Scientist: The target is a bacterial anti-sigma factor antagonist: MEIKKIDKKKFIIVKVSGRLDASTAPLYEEKCRSFIVEGHNKMIIDLNDLEYISSAGLRSILSIGKKIKSNNGKYLFCNLQPMVSDVFKISGFNAIFPVFNTLEDAIEEI

The starting antibody Fv, numbered sequentially along each chain, is: VH: EVQLLESGGGVVQPGGSLRLSCAASGFTFSYFAMNWVRQAPGRGLEWVSAIGEDLDSTYYADSVKGRFTISRDNSKNTLYLQMNSLRAEDTAVYYCAKASILVVAGLLHDSMDYWGQGTLVTVSS VL: DIVMTQSPLSLPVTPGEPASISCRSSQSLLDSYGGTNLDWYLQKPGQSPQLLIYLASYRYSGVPDRFSGSGSGTDFTLKISRVEAEDVGVYYCMQAYSDPKTFGQGTRLEIK

A model of the two together, with the target as the first chain:
């Protein structure tokens, strides 16, 4: 799993690639918490290159979402591949977090 | 209509081996963790093992560690339990159970929302 | 291993009356995310277990509202406000806080 940050000054884009599972979820949490410590509480999570997510991955997303919410931030998702999109729907994450088809749509809402 | 159907139970001598299968249908099998839970005749429930959505996350009760191996084949929608070095105390009905993904009040929780009907394993001489 | 202790182990009830089942854990089931990792299951005669309550107090989909769960930390209660004949079976609490997951001994609810 790889994580790239793109700083847009008023928000950041976080690109996550590979797999978000039990072995990689701690890295996702660590990186996103460090971004929050740096003062970034508005995030677009671009999942275009994320191929897989497990329940451990969902927990890591939810943990970061709680922290961003406590800081009155924004936490948006875009570009979900079919498997990841299905898991978000099954888990009810679409009702909790804004999900967009494209990065451009997410940018318009952040 | 989630369905789970266990098979492979039977009578085996102590020290023997048996492989249980659980055929899954009515849901996307590869999205969910799976569990084995057993119940000795006239007794309560005992959790045995779990396997995550990926193949690398396996968990075992201490009573079965080193003797039982959980696995899954997502292409066949099938969960397995390989049981080696069987003992009389392993005599039980074995259930497979699907983990749920439950989100409420910002909490994520895995419960066992669907269970199969069970397969009986009897270890006796 | 977390020990789960249920009481009573046998609960005869007249239909229409309330029932209460206690469950106690040997350590707190409250996680760092604020979740109380306690589930309740019912095993009706001749059937597989079914999920009733998760996270101590949330009813699973399709479970009648006469069932309620409460408690936090180490002390938990399942209540049935008005017992019906279909509620007969064995009730188990289970902790999902840490592996291995562990069940209580079960409470057999019977109509008297």
């Amino acid at each position: 799993m790889e994580i790239k940050k793109i700083d847009k000054k008023k928000f950041i884009i976080v690109k996550v690639s590979g797999r978000l599972d039990a072995s990689t979820a701690p890295l996702y949490e660590e990186k996103c918490r460090s971004f929050i410590v740096e003062g970034h509480n508005k995030m677009i999570i671009d999942l275009n290159d994320l191929e897989y997510i497990s329940s451990a991955g969902l927990r890591s997303i939810l943990s970061i979402g709680k922290k961003i919410k406590s800081n009155n931030g924004k936490y948006l998702f875009c570009n979900l591949q079919p498997m990841v999109s299905d898991v978000f729907k099954i888990s009810g994450f679409n009702a909790i977090f804004p999900v967009f088809n494209t990065l451009e749509d997410a940018i318009e809402e952040i | 209509e989630v369905q789970l159907l266990e098979s492979g139970g039977g009578v085996v001598q102590p020290g023997g081996s048996l492989r249980l299968s659980c055929a899954a249908s009515g849901f996307t099998f590869s999205y969910f963790a799976m569990n084995w839970v057993r119940q000795a005749p006239g007794r309560g429930l005992e959790w045995v093992s779990a396997i995550g959505e990926d193949l690398d996350s396996t968990y075992y009760a201490d009573s079965v560690k080193g003797r039982f191996t959980i696995s899954r084949d997502n292409s066949k929608n099938t969960l397995y339990l390989q049981m080696n070095s069987l003992r009389a105390e392993d005599t039980a009905v074995y259930y497979c159970a699907k983990a749920s993904i439950l989100v409420v009040a910002g909490l994520l929780h895995d419960s066992m929302d669907y269970w199969g009907q069970g397969t009986l394993v009897t270890v006796s001489s | 291993d977390i020990v789960m202790t249920q009481s009573p182990l046998s609960l005869p009830v007249t239909p229409g009356e309330p029932a209460s089942i206690s469950c106690r854990s040997s350590q707190s089931l409250l996680d760092s995310y604020g979740g109380t990792n306690l589930d309740w299951y019912l095993q009706k005669p001749g059937q597989s277990p079914q999920l009733l309550i998760y996270l101590a107090s949330y009813r699973y989909s399709g479970v009648p509202d006469r069932f309620s769960g409460s408690g936090s930390g180490t002390d938990f209660t399942l209540k049935i406000s008005r017992v019906e004949a279909e509620d007969v079976g064995v009730y188990y609490c289970m902790q999902a806080y840490s592996d291995p997951k562990t069940f209580g001994q079960g409470t057999r609810l019977e109509i008297k």

Colleague: All the structures and effects here are computed predictions, judged at the binding interface, rather than measurements.

Scientist: Explain what VL Gly35Ser, in CDR-L1, does to binding.

Colleague: The starting design has no reliable placement, so the glycine's contacts are unknown. The substitution greatly enhances predicted binding and gives the new incumbent. The serine makes no lasting contact with the target, so it may act by restricting a flexible loop.

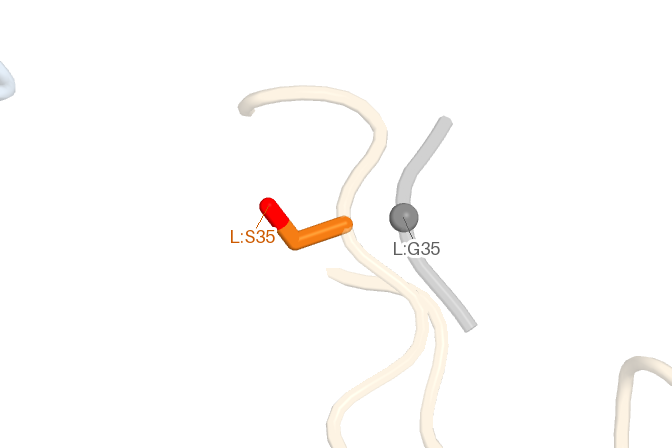
VL Gly35Ser has no target residue close enough to draw; in close-ups, old side chains are gray, new ones orange and target residues blue. The close-ups each come from a single predicted structure, whose polar contacts are dashed; some don't hold up in repeat predictions, and the text doesn't count them.

Scientist: VH Leu102, in CDR-H3, rests against target Ser91. Tell me if VH Leu102His compromises binding.

Colleague: No, predicted binding is about the same, and the incumbent stays. Histidine only grazes target Ile90 and Ser91, suggesting that the leucine's packing matters little.

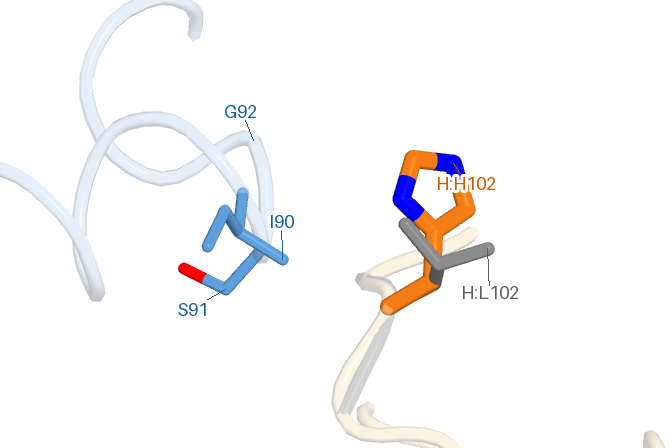
VH Leu102His is shown with target Ile90, Ser91 and Gly92.

Scientist: VH Tyr31, in CDR-H1, packs against target Met83, Asp86, Val87 and Ile90 and hydrogen-bonds to Asp86. VH Asp110, in CDR-H3, forms a salt bridge with target Arg59. Does VH Tyr31Arg/Asp110Glu hurt or help?

Colleague: It hurts predicted binding badly and is dropped. The antibody no longer docks convincingly. Arginine may suit that largely hydrophobic patch poorly, but either substitution could be responsible.

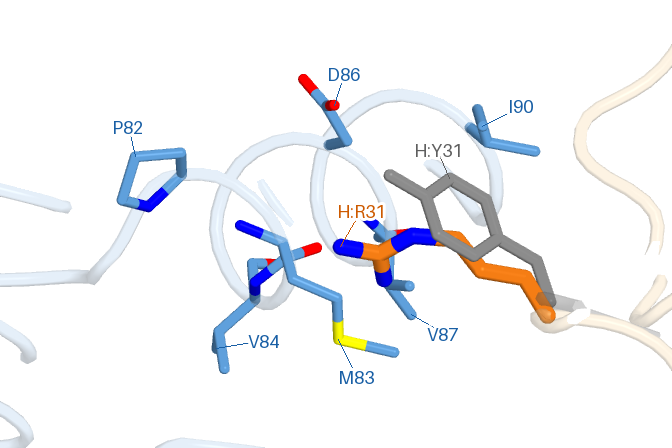
VH Tyr31Arg, laid onto the earlier design's pose, is shown with target Met83, Asp86, Val87 and Ile90.

Scientist: VH Gly106, in CDR-H3, just brushes target Leu62 and Lys66. Does VH Gly106Gln/Asp110Glu, which also changes the Arg59 partner, leave binding intact?

Colleague: No, it impairs predicted binding, so neither is kept. The glutamine packs against target Lys66 and makes a backbone hydrogen bond to it, while the glutamate trades the salt bridge for a hydrogen bond to target Ser55. VH Leu108 gains target Leu62, but VH Ile101 loses target Ile90 and Ser91, and VH Leu102 loses Ser91 too. The loop probably shifts, though I can't say which substitution moves it.

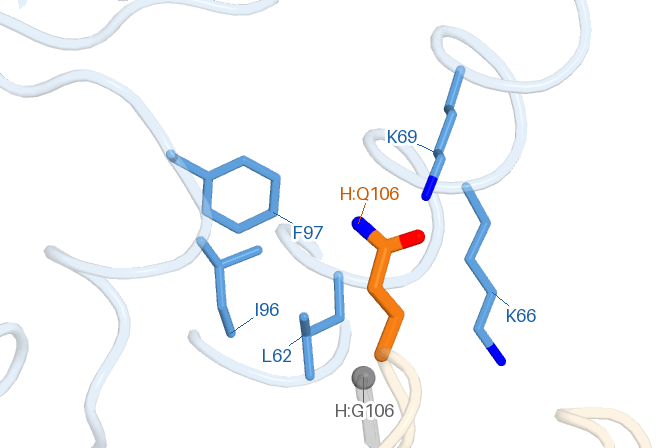
VH Gly106Gln is shown with target Leu62, Lys66, Lys69, Ile96 and Phe97.

Scientist: VH Ser57, in CDR-H2, grazes target Ala22. Is the VH Ser57Trp variant a stronger binder than the incumbent?

Colleague: No, it is predicted to be about equivalent and isn't adopted. Tryptophan also just grazes Ala22, so its bulk apparently finds nothing to fill. A new salt bridge between VH Asp54 and target Arg19 brings no evident benefit.

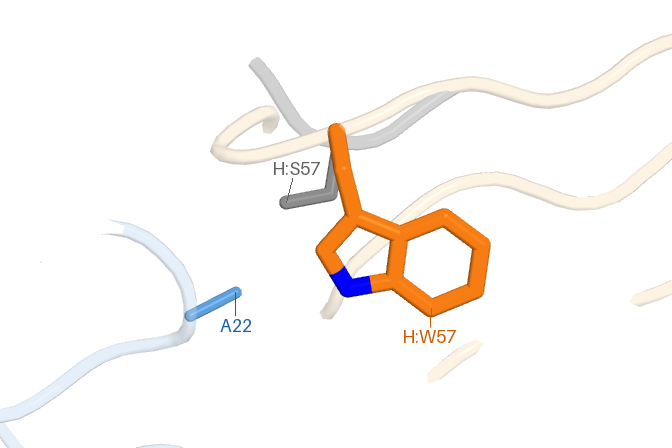
VH Ser57Trp is shown with target Ala22.

Scientist: Explain what VH Leu102Val does at the position lying against target Ser91.

Colleague: It leaves predicted binding essentially unchanged, and leucine stays. Valine scarcely reaches target Ile90 and Ser91, and VH Ile101 loses its Ser91 contact. This side-chain packing again seems dispensable.

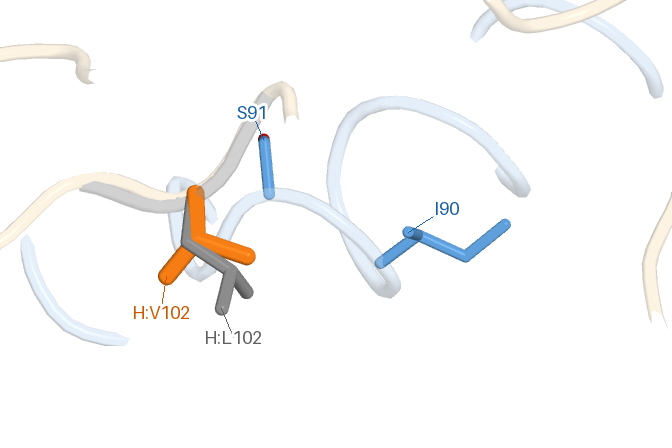
VH Leu102Val is shown with target Ile90 and Ser91.

Scientist: Tell me if VH Tyr31Ile, replacing the ring on the target's Met83 to Ile90 patch, compromises binding.

Colleague: Yes, severely in the prediction, so it is rejected. No dependable pose remains. Isoleucine is hydrophobic, but probably cannot replace the ring's reach or its hydrogen bond to target Asp86.

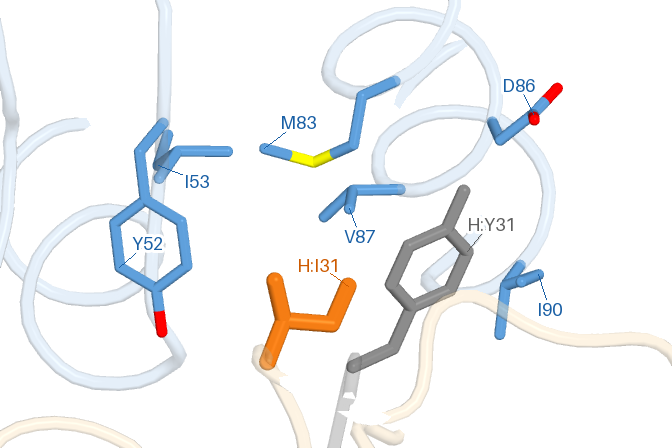
VH Tyr31Ile is shown with target Met83, Asp86, Val87 and Ile90.

Scientist: Say whether VH Gly106Leu, at the glycine skimming target Leu62 and Lys66, hurts or helps.

Colleague: It helps predicted binding greatly and becomes the incumbent. Leucine packs against Lys66, plausibly covering the nonpolar stem of the lysine. Glutamine reached Lys66 too, but its accompanying substitution prevents a direct comparison.

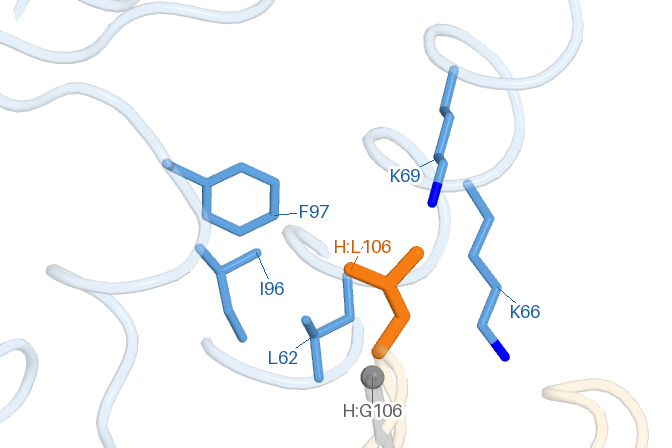
VH Gly106Leu is shown with target Leu62, Lys66, Lys69, Ile96 and Phe97.

Scientist: VL Ser98, in CDR-L3, has no stable target contact. Does VL Ser98Asn leave binding intact?

Colleague: Yes, predicted binding is essentially untouched, and serine is retained. Asparagine finds no steady partner either, which likely explains the indifference.

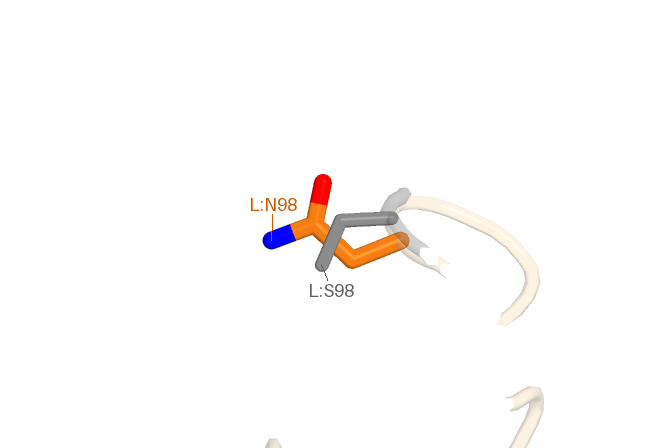
VL Ser98Asn is shown with no target residue near enough to draw.

Scientist: VL Tyr33, in CDR-L1, hydrogen-bonds to target Glu29, packs against Arg59 and Ser63, and makes a backbone hydrogen bond to Lys66. Is VL Tyr33Trp a stronger binder?

Colleague: No, it is predicted to be much weaker and is discarded. Of those contacts only the backbone bond survives, although VH Asp54 gains a hydrogen bond to the backbone of target Ala22. The larger ring, lacking a hydroxyl, apparently fits this polar site poorly.

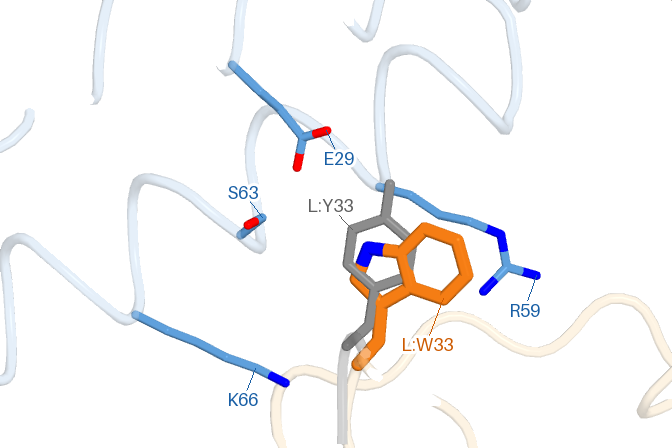
VL Tyr33Trp is shown with target Glu29, Arg59, Ser63 and Lys66.

Scientist: Explain what VH Tyr31Phe does, given the tyrosine's packing and its bond to target Asp86.

Colleague: It sharply impairs predicted binding, so tyrosine stays. The placement becomes unreliable. Since only the hydroxyl is removed, the bond to Asp86 looks important.

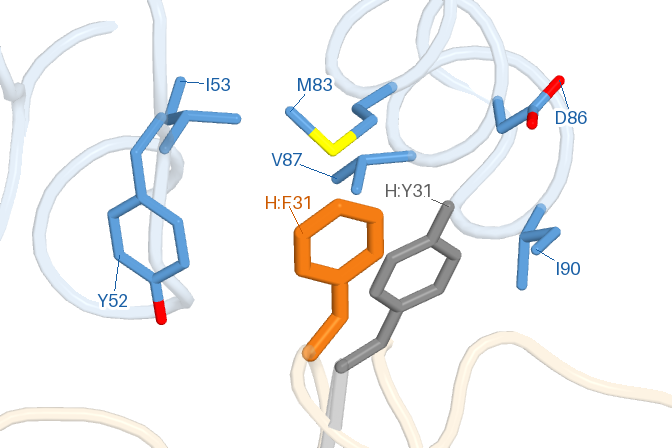
VH Tyr31Phe is shown with target Met83, Asp86, Val87 and Ile90.

Scientist: VH Glu53, in CDR-H2, hydrogen-bonds to both the backbone and side chain of target Ser55. Tell me if VH Glu53His compromises binding.

Colleague: Yes, predicted binding suffers heavily, and the incumbent stands. Histidine keeps the bond to Ser55's backbone but loses the other. It packs against target Tyr52 and Ser54, with a backbone hydrogen bond to Tyr52. VH Asp54 also gains packing against Tyr52, and VH Leu106 a backbone bond to target Lys66. Those additions apparently cannot replace a carboxylate holding Ser55 at two points.

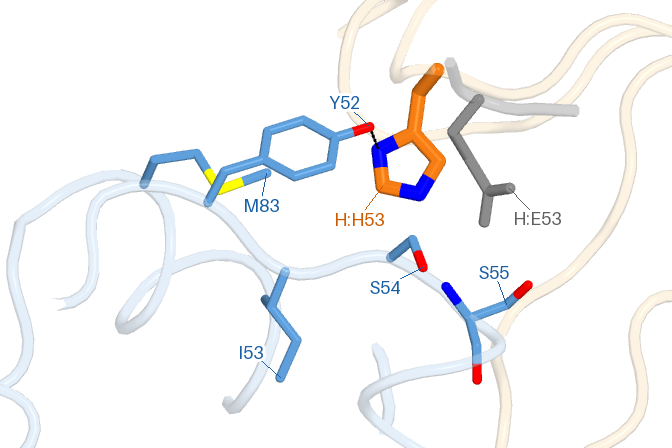
VH Glu53His is shown with target Tyr52, Ser54 and Ser55.

Scientist: Say whether VH Tyr31Leu, on the patch around target Asp86 and Val87, hurts or helps.

Colleague: It hurts predicted binding greatly and is set aside. Again no trustworthy pose emerges, suggesting that hydrophobic bulk alone is insufficient here.

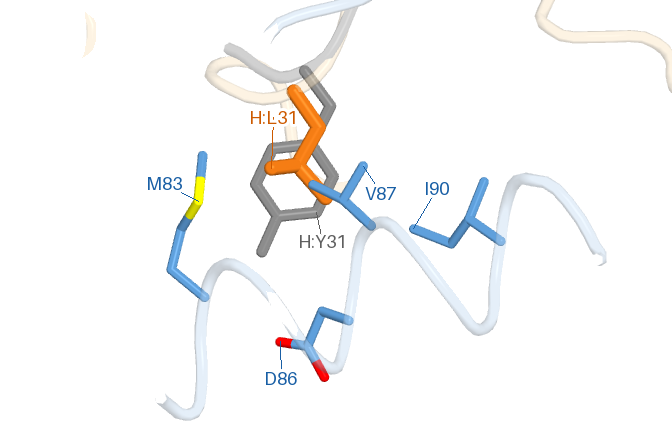
VH Tyr31Leu is shown with target Met83, Asp86, Val87 and Ile90.

Scientist: Does VH Tyr31Phe/Leu106Gly, changing the partners of target Asp86 and Lys66, leave binding intact?

Colleague: No, predicted binding falls steeply, and neither is kept. There is no credible docking. That fits the separate rounds, which favor tyrosine over phenylalanine and leucine over glycine.

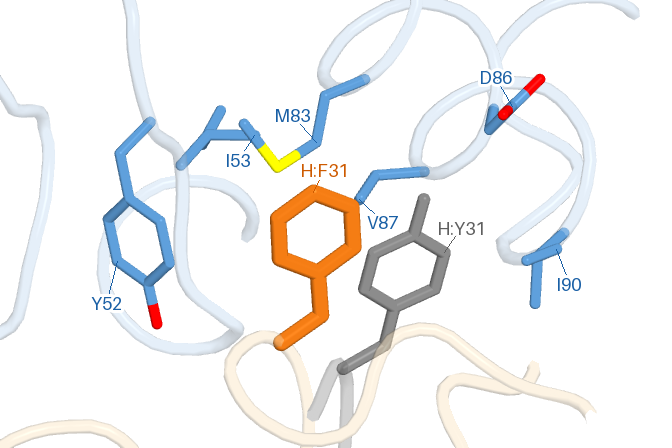
VH Tyr31Phe is shown with target Tyr52, Met83, Asp86, Val87 and Ile90.

Scientist: VH Leu102 leans on target Ser91, while VL Tyr60, in CDR-L2, has no persistent target contact. Is VH Leu102Glu/VL Tyr60Ala a stronger binder?

Colleague: Yes, it is predicted to be stronger, and both enter the incumbent. The glutamate only brushes target Ile90 and Ser91, and the alanine has no steady partner. The contacts don't explain the gain, and neither substitution can be credited alone.

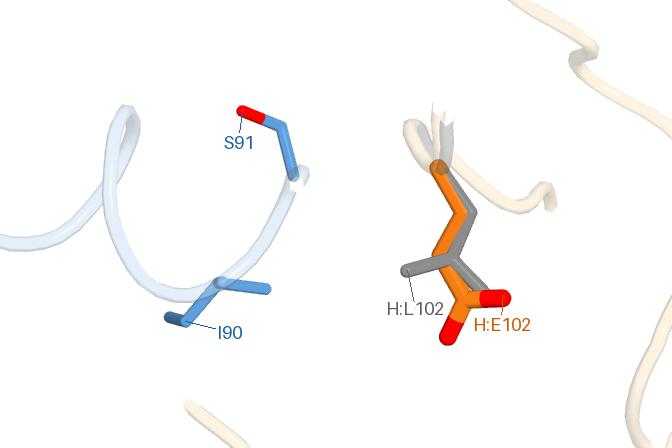
VH Leu102Glu is shown with target Ile90 and Ser91.

Scientist: VH Ser57 now lacks any stable target contact. Explain what VH Ser57Thr does.

Colleague: It leaves predicted binding about where it is, so serine remains. Threonine makes no lasting contact either, consistent with a peripheral position.

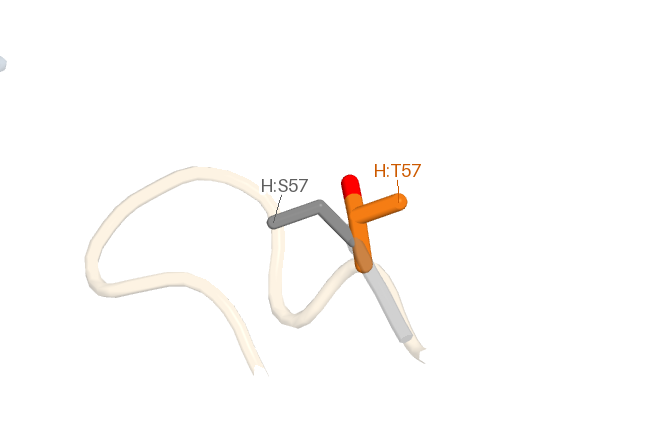
VH Ser57Thr is shown with no target residue within drawing range.

Scientist: VH Phe32, in CDR-H1, packs against target Ile90, and VH Asp110 pairs with target Arg59. Tell me if VH Phe32Tyr/Asp110Leu compromises binding.

Colleague: It doesn't; it strengthens predicted binding, and both are kept. Tyrosine preserves the Ile90 packing, while leucine gives up the salt bridge and only grazes target Ser55 and Arg59. The bridge therefore seems dispensable in this combination, but the contacts reveal neither why the pair helps nor which member does.

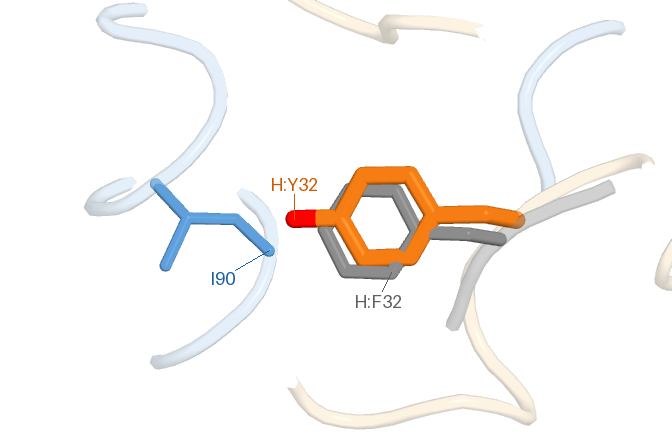
VH Phe32Tyr is shown with target Ile90.

Scientist: Which design is best overall?

Colleague: This incumbent, carrying VH Phe32Tyr/Leu102Glu/Gly106Leu/Asp110Leu and VL Gly35Ser/Tyr60Ala. It has a confidently modelled interface and is predicted to bind far better than the start: VH: EVQLLESGGGVVQPGGSLRLSCAASGFTFSYYAMNWVRQAPGRGLEWVSAIGEDLDSTYYADSVKGRFTISRDNSKNTLYLQMNSLRAEDTAVYYCAKASIEVVALLLHLSMDYWGQGTLVTVSS VL: DIVMTQSPLSLPVTPGEPASISCRSSQSLLDSYGSTNLDWYLQKPGQSPQLLIYLASYRASGVPDRFSGSGSGTDFTLKISRVEAEDVGVYYCMQAYSDPKTFGQGTRLEIK

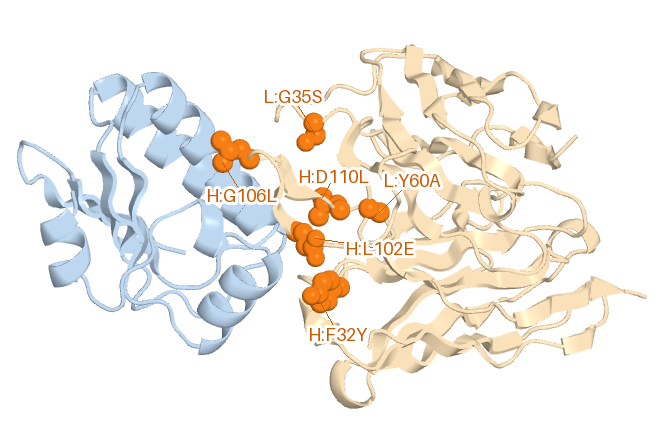
The final complex is shown with the target pale blue, the binder pale orange and side chains differing from the start as orange spheres.

Scientist: What does this target want from a binder?

Colleague: The predictions favor three side chains that make specific hydrogen bonds. VH Tyr31 covers target Met83, Val87 and Ile90 while bonding to Asp86. VL Tyr33 bonds to target Glu29 and lies against Arg59 and Ser63. VH Glu53 holds target Ser55.

They also favor hydrophobic packing from CDR-H3, notably VH Leu106 against target Lys66. In the final model, VH Ile101, Val103 and Leu108 together cover target Leu58, Leu62, Ile90, Phe93 and Ile96, and VH Asp54 bonds to target Ala22 and Ser54, though none of these binder positions is varied.

Serine is preferred to glycine at VL position 35 despite having no steady contact, and the two successful pairs are best kept as pairs. VH positions 57 and 102 and VL position 98 tolerate the single substitutions tried. The predictions argue against returning VH Leu106 to glycine, exchanging VH Glu53 for histidine, or replacing VH Tyr31 or VL Tyr33, even with another aromatic.